Engineer: The target is the DNA-directed RNA polymerase subunit Rpo11 from the DPANN group, possibly just one domain of it. Its sequence is: MDIDVVEQKKNKIIFKLKGATHTLCNILKKELQEDSHVKVATYSIKHPLTSDPRFIVETDGEDIKKVLVSAAERIKKTSDKFLEAFKKEVK

The starting design is an 88-residue minibinder: GGDEALELLYLLLILARFIRMKKAVVKAYKKSKKAALEAIKKYKEALSKRLEEFEKQAKDPKFKKKLEKLKEDVKEQAEEMMKIIEEN

In silico complex, binder last:
Amino acid sequence: MDIDVVEQKKNKIIFKLKGATHTLCNILKKELQEDSHVKVATYSIKHPLTSDPRFIVETDGEDIKKVLVSAAERIKKTSDKFLEAFKKEVK
Amino acid sequence: GGDEALELLYLLLILARFIRMKKAVVKAYKKSKKAALEAIKKYKEALSKRLEEFEKQAKDPKFKKKLEKLKEDVKEQAEEMMKIIEEN
Repeated sequence: MDIDVVEQKKNKIIFKLKGATHTLCNILKKELQEDSHVKVATYSIKHPLTSDPRFIVETDGEDIKKVLVSAAERIKKTSDKFLEAFKKEVK
Repeated sequence: GGDEALELLYLLLILARFIRMKKAVVKAYKKSKKAALEAIKKYKEALSKRLEEFEKQAKDPKFKKKLEKLKEDVKEQAEEMMKIIEEN
């Protein structure tokens, strides 16, 4: 399993991402930080050669699952709009 | 409860990979059309394989259905990007 949920509360989740890169983690971090209800969204790698990235996401009281749904909707919308931007780039 | 959050995290990771793929294709296009087409094919295959892995791990039929729809979306958008590149 790629994801290990270490802690889950209504307004907080801590999870590890097995095999994730900094590039992938930074995309996820930036997207979660876009939500005004998110107080903390960060990851760390204790031992870069041996440890998996560990994420902490904490809200201002908002339900963590609602935050995750909203992030997924935003990423999907951004992804769908990409084709228009891509057409401009390829011209 | 906890199963729902895990499913949402899987979904987020796939979408983040989808964004990474598209950024990589744009970067490859700056080198050549051939590099962009090769990047699309490589990332499409890698992302489809990742989705299949999640489908095998998922036990909730609704979550499996969401992953299958996303797999089709990845395929369709990859094919459209290739058409755009070949036409320009």

How does it sit?

Analyst: All structures and binding effects here are computed, not measured, and may be mistaken. The binder's first helix lays L8, L9, L12, L15 and I19 along a largely hydrophobic surface that includes the target's I3, F15, I27, L28, L68 and I75. The binder's V25 and V26, with M81, I84 and I85 from its third helix, gather around the target's F82 and F86. Salt bridges join binder E4 to target K65 and binder D73 to target K76.

Engineer: The first trial is E4V+I84H, in the binder's first and third helices. What happens?

Analyst: It is far inferior by the score, so the starting design remains the current lead. V4 still touches the target's K65 but cannot form the salt bridge. H84 keeps isoleucine's contacts with the target's F86, K87 and V90 and adds a hydrogen bond to the K87 backbone. The lost charge pair or the more polar ring beside F86 could be responsible.

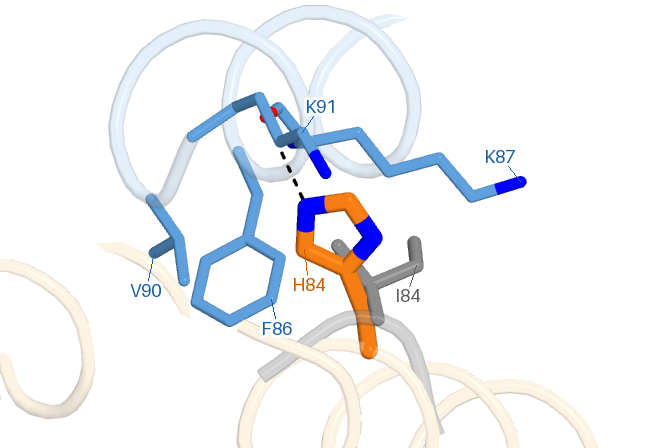
I84H beside the target's F86, K87, V90 and K91, with the old side chain gray, the new one orange and target residues blue. These views use one predicted model apiece and draw its polar contacts as dashes; the text follows the consensus of the predictions, so the two can differ.

Engineer: What about G1S, at the start of the chain?

Analyst: The two are level by the score, and the current lead stays. Glycine and serine both only graze the target's Q8 and K65, so the hydroxyl probably has little to engage.

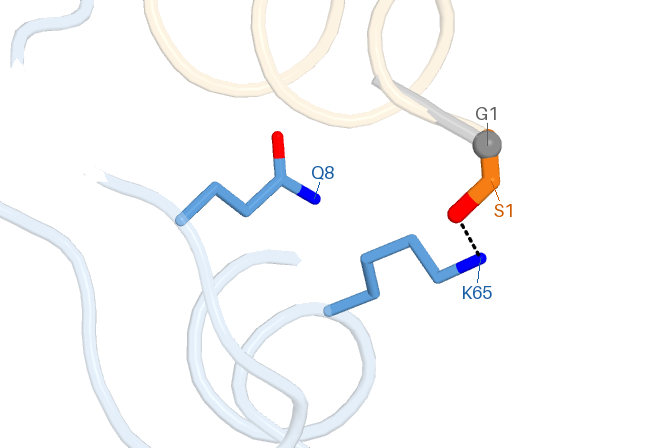
G1S with the target's Q8 and K65.

Engineer: And L6Q+L12I, both in the first helix?

Analyst: That pair is inferior by the score and is dropped. Q6 trades packing on the target's I3 for a hydrogen bond to its backbone and contact with V5. I12 keeps the target's L68 and A72 but loses L28 and A71. Isoleucine branches closer to the backbone than leucine and may fill this space less well, though the pair's effects cannot be separated.

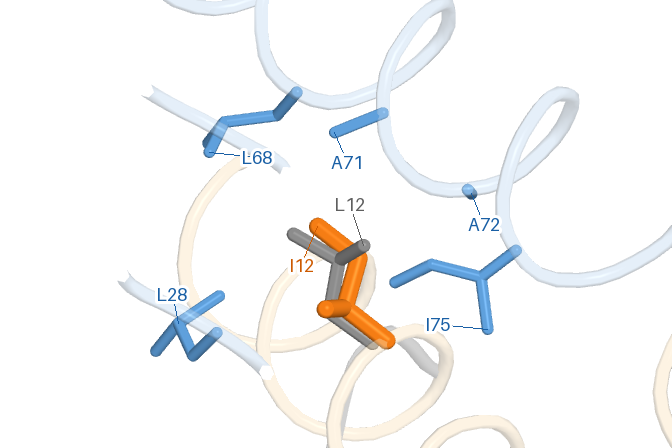
L12I among the target's L28, L68, A71, A72 and I75.

Engineer: How does L6M fare?

Analyst: By the score it ties with the current lead, which is retained. Methionine preserves the contact with the target's I3 and also reaches V5, but the extra nonpolar contact seems to add little.

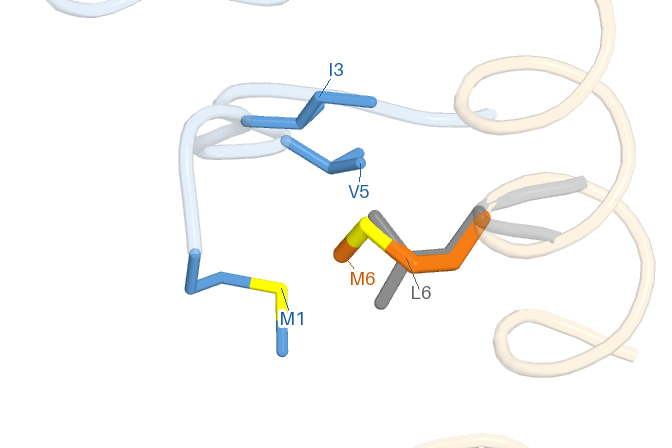
L6M near the target's M1, I3 and V5.

Engineer: Next is R20E+K22Q, further along that helix.

Analyst: This design is superior by the score and becomes the current lead. Like arginine, E20 hydrogen-bonds to the target's T21 and touches T23, although it loses I27. Q22 reproduces lysine's hydrogen bonds to the target's S79 and its packing on F82. Such similar contacts do not explain the gain. Both substitutions remove positive charge, which might suit a lysine-rich target, but neither can be credited individually.

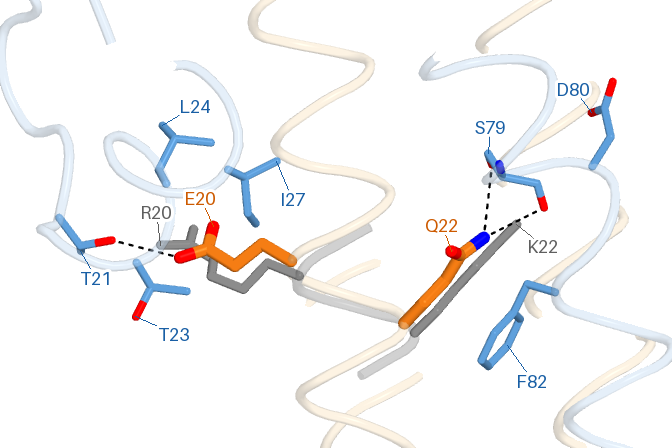
R20E+K22Q with the target's T21, T23, I27, S79 and F82.

Engineer: What does R17L do on that background?

Analyst: It comes out even by the score and is not kept. Leucine lies against the target's M1 and L24 just as arginine does, suggesting that arginine contributes here through its hydrocarbon stem more than its charge.

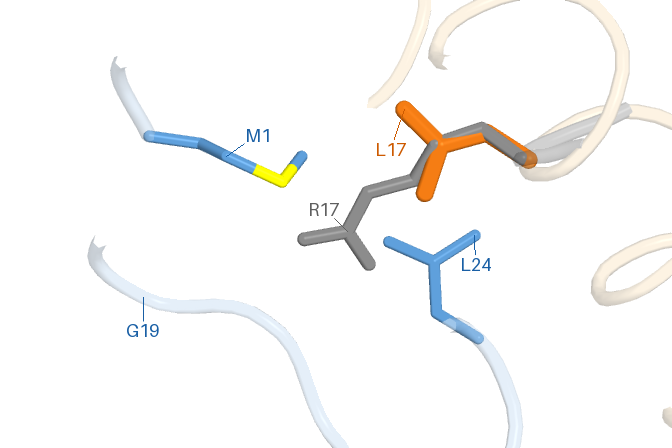
R17L beside the target's M1 and L24.

Engineer: What about L13V+Q22M?

Analyst: The result is inferior by the score, so the current lead holds. The smaller V13 still meets the target's M1, I3 and L17. M22 rests on the target's S79, F82 and L83 but gives up the hydrogen bonds to S79. Nearby, binder M81 loses target F82, and binder I84 loses target F86. The missing hydrogen bonds are a plausible cause, though valine may contribute.

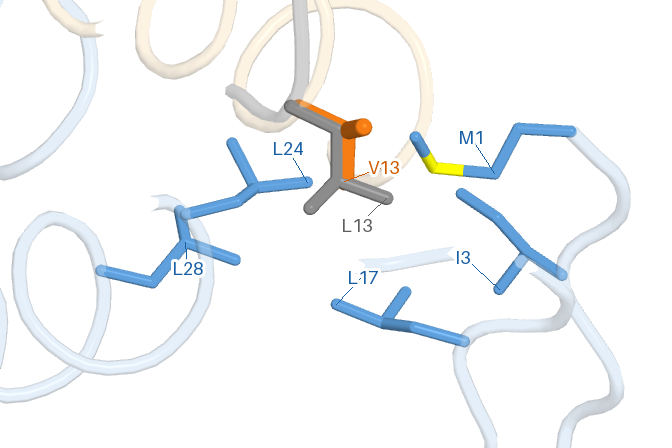
L13V among the target's M1, I3, L17 and L24.

Engineer: And D73Q, in the third helix?

Analyst: Neither superior nor inferior by the score, it is set aside. The salt bridge to the target's K76 gives way to a hydrogen bond with the target's D80. One polar contact may be compensating for the other.

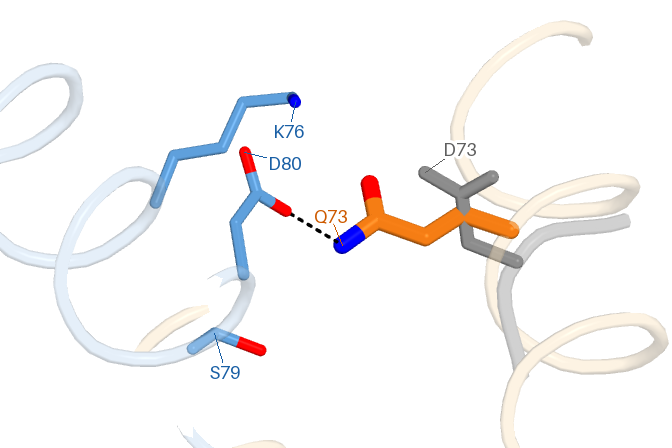
D73Q with the target's K76, S79 and D80.

Engineer: Back in the first helix, how does L9R do?

Analyst: It is far inferior by the score and is discarded. L9 nestles among the target's I3, I13, F15 and L68, all hydrophobic. With arginine, the binder has no reliably predicted placement, so its new contacts cannot be described. The likely problem is the cost of burying a charge in a nonpolar pocket.

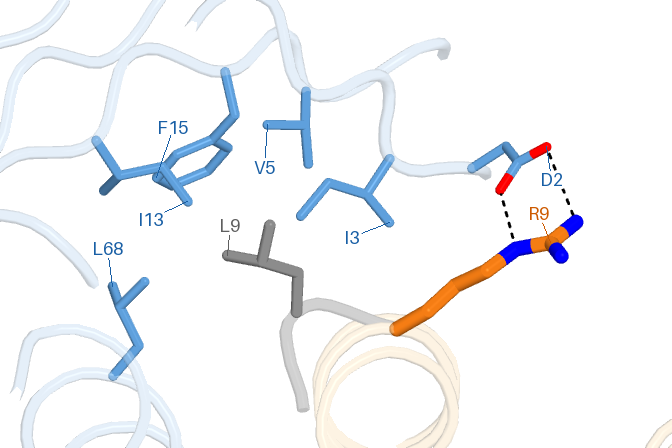
L9R with the target's I3, I13, F15 and L68.

Engineer: What comes of M81W, in the third helix?

Analyst: It matches the current lead by the score without replacing it. Tryptophan keeps methionine's contacts with the target's F82 and F86 and adds L83. Meanwhile, binder V25 loses target F86, and binder Q77 loses target L83. The large ring seems to fit by redistributing the packing, with no net benefit.

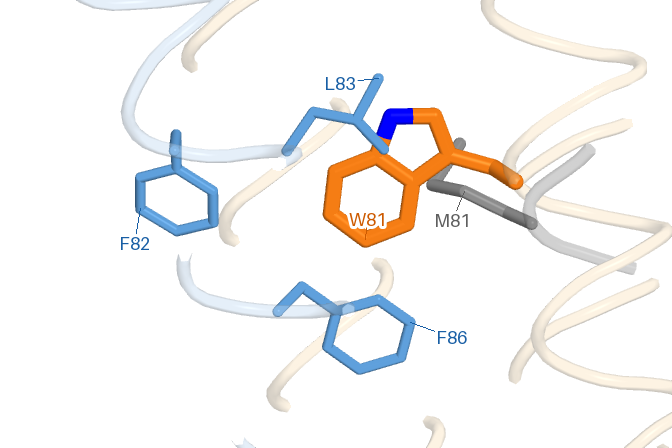
M81W against the target's F82, L83 and F86.

Engineer: And L6A?

Analyst: The designs are comparable by the score, so leucine stays. Alanine lets go of the target's I3 and makes no lasting contact. Since methionine is also neutral, packing from this position appears dispensable.

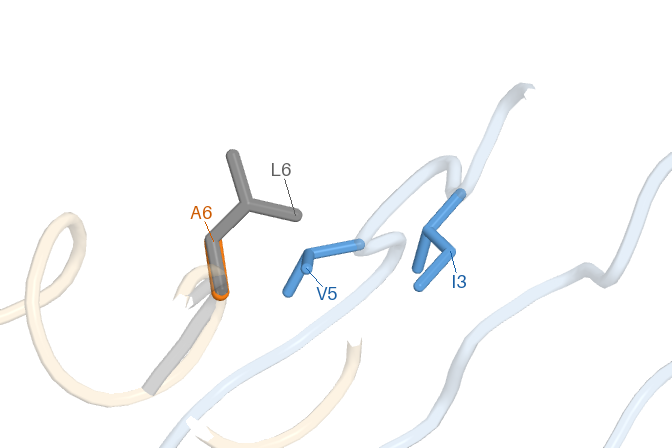
L6A near the target's I3 and V5.

Engineer: What about R50Q, in the second helix?

Analyst: By the score it is superior, and it joins R20E+K22Q in the current lead. Arginine only leans on the target's M1, whereas glutamine also hydrogen-bonds to that residue's backbone. Elsewhere, binder L70 gains contact with target K76, while binder R17 and V26 lose target L24 and F86, respectively. The new hydrogen bond may explain the gain, perhaps helped by removing a positive charge near the target's amino terminus.

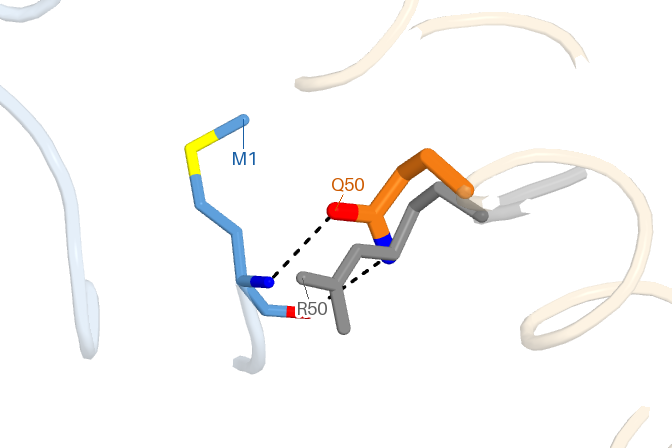
R50Q beside the target's M1.

Engineer: How does V25Y+M81Q compare?

Analyst: It is far inferior by the score and goes no further. Y25 touches the target's F82 as well as F86, but Q81 leaves both rings and contacts only L83. The salt bridge from binder D73 to target K76 also disappears. Given that tryptophan is tolerated at 81, losing hydrophobic cover there is a reasonable explanation, although the bulky tyrosine could also disturb the fit.

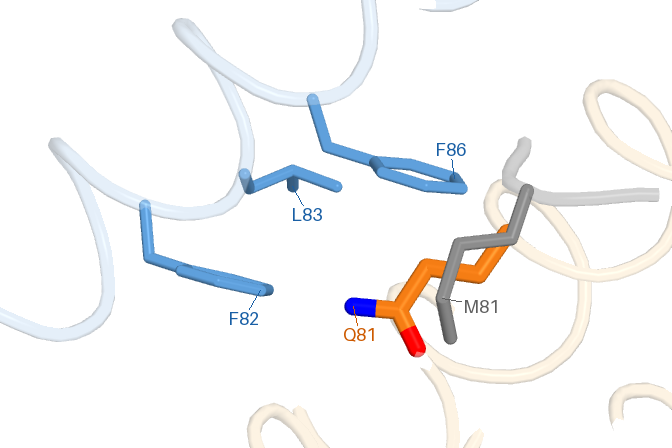
M81Q with the target's F82, L83 and F86.

Engineer: And R17L+D73K?

Analyst: Together they are inferior by the score, leaving the current lead in place. L17 touches the target's M1, as arginine does. K73 forms a salt bridge with the target's D80, but brings a positive charge close to K76, aspartate's former partner. R17L alone is neutral on the earlier lead, as is D73Q, so repulsion from K76 is the likelier cause.

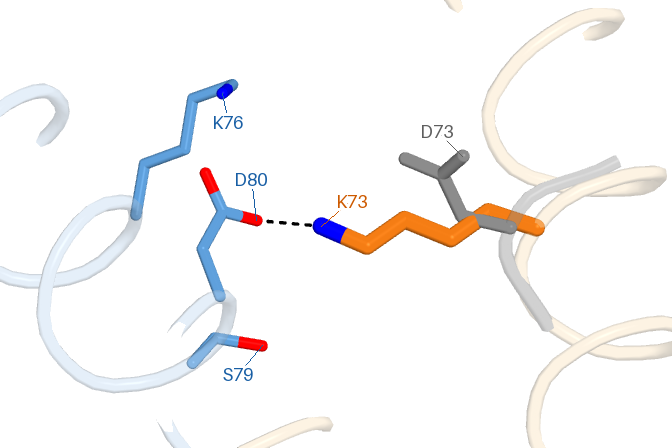
D73K with the target's K76, S79 and D80.

Engineer: What happens with E20D+V26N, both in the first helix?

Analyst: This combination proves inferior by the score and is not adopted. The shorter D20 loses the hydrogen bond to the target's T21 and the contacts with T23 and L24, touching I27 instead. N26 stays on the target's F82 but loses E89. Either insufficient reach at 20 or a polar amide against an aromatic ring could account for it.

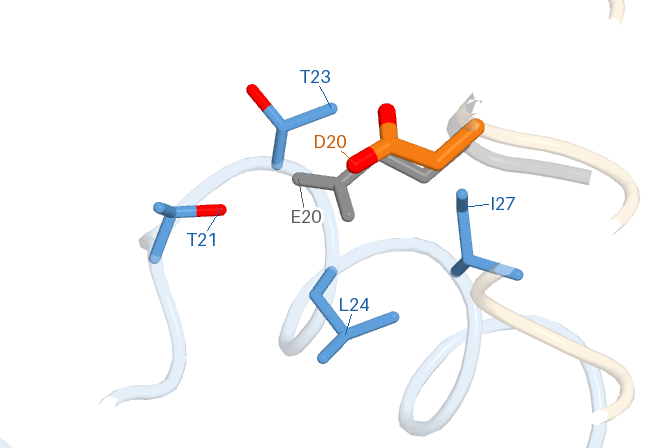
E20D near the target's T21, T23, L24 and I27.

Engineer: What about I85P, near the end of the third helix?

Analyst: Proline is inferior by the score, so isoleucine remains. Position 85 no longer packs on the target's F86, while binder Q77 and N88 lose the target's L83 and V90, respectively. Proline lacks the backbone NH needed for helical hydrogen bonding, so it may unsettle this stretch as well as remove a contact.

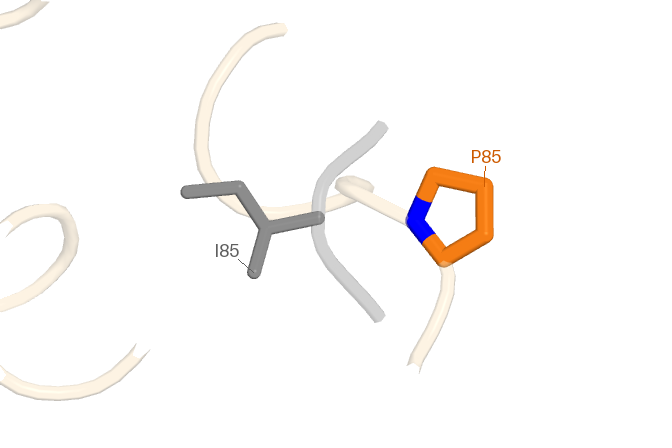
I85P with the old binder laid onto the new pose and no target residue near enough to draw.

Engineer: How about F18T+E20K?

Analyst: It is on a par with the current lead by the score and is not carried forward. Phenylalanine and threonine at 18 both merely brush the target's S79. K20 keeps the hydrogen bond to the target's T21 and the contacts with T23 and L24, and adds I27. Unless the two substitutions offset each other, reach seems more important than charge at 20, which cautions against a simple charge explanation for R20E+K22Q.

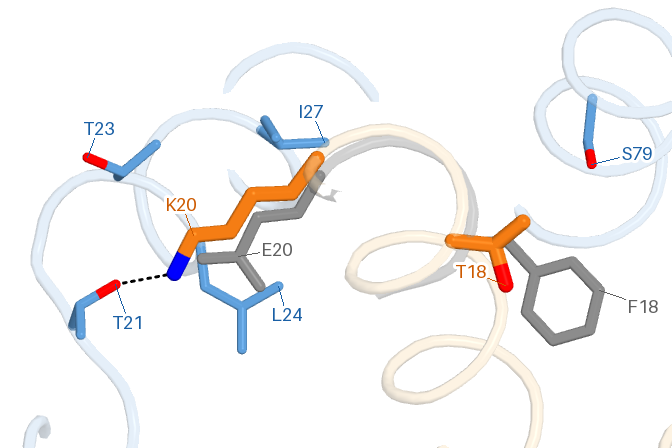
F18T+E20K with the target's T21, T23, L24, I27 and S79.

Engineer: And L13T?

Analyst: It is roughly equal by the score, and the current lead stands. Threonine keeps the target's I3 and L17 but loses M1 and L24, the latter now touched by binder R17. Binder Q50 also loses its hydrogen bond to target M1, so that bond may not be the whole reason for R50Q's gain. Tolerance of this valine-sized residue points toward Q22M as the trouble in L13V+Q22M, without proving it.

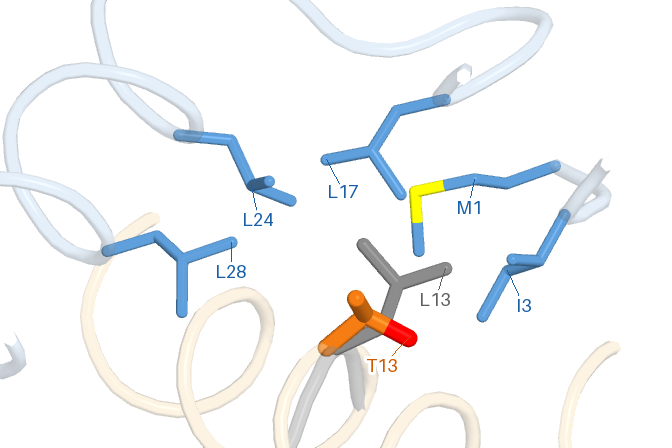
L13T among the target's M1, I3, L17 and L24.

Engineer: Which design is best overall?

Analyst: The one carrying R20E+K22Q+R50Q. It is far superior to the start by the score, and its interface is predicted with confidence. Its sequence is: GGDEALELLYLLLILARFIEMQKAVVKAYKKSKKAALEAIKKYKEALSKQLEEFEKQAKDPKFKKKLEKLKEDVKEQAEEMMKIIEEN

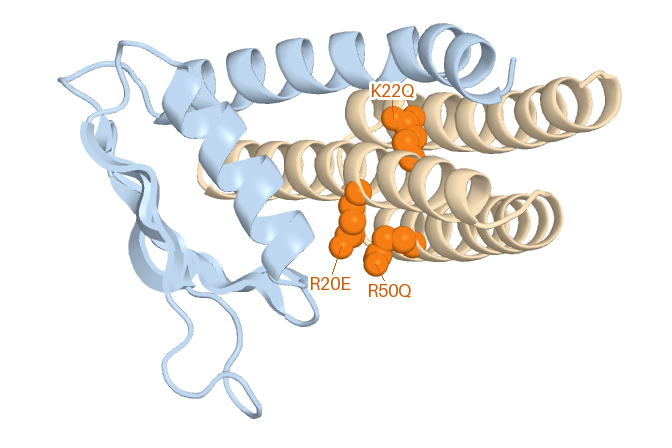
The whole final complex, with the target pale blue, the binder pale orange and side chains that differ from the start as orange spheres.

Engineer: So what does this target want from a binder?

Analyst: The predictions favor hydrophobic packing in two areas. One takes binder L9 against the target's I3, I13, F15 and L68, with leucine probably preferred at 12. The other surrounds the target's F82 and F86, with methionine or tryptophan at binder position 81, isoleucine at 85 and, less certainly, nonpolar residues at 25, 26 and 84.

Around these, they favor a long hydrogen-bonding side chain at 20 for the target's T21, glutamine at 22 for S79, glutamine at 50 for M1, and an acid or amide at 73 near K76 and D80. Keeping binder E4 paired with target K65 looks prudent. The evidence for 4, 12, 20, 22, 25, 26 and 84 comes only from paired substitutions. Binder positions 1, 6, 13, 17 and probably 18 offer some freedom.

The predictions argue most directly against arginine at 9 and proline at 85, and more tentatively against lysine at 73, a short side chain at 20, or polar replacements in the packing around the target's F82 and F86.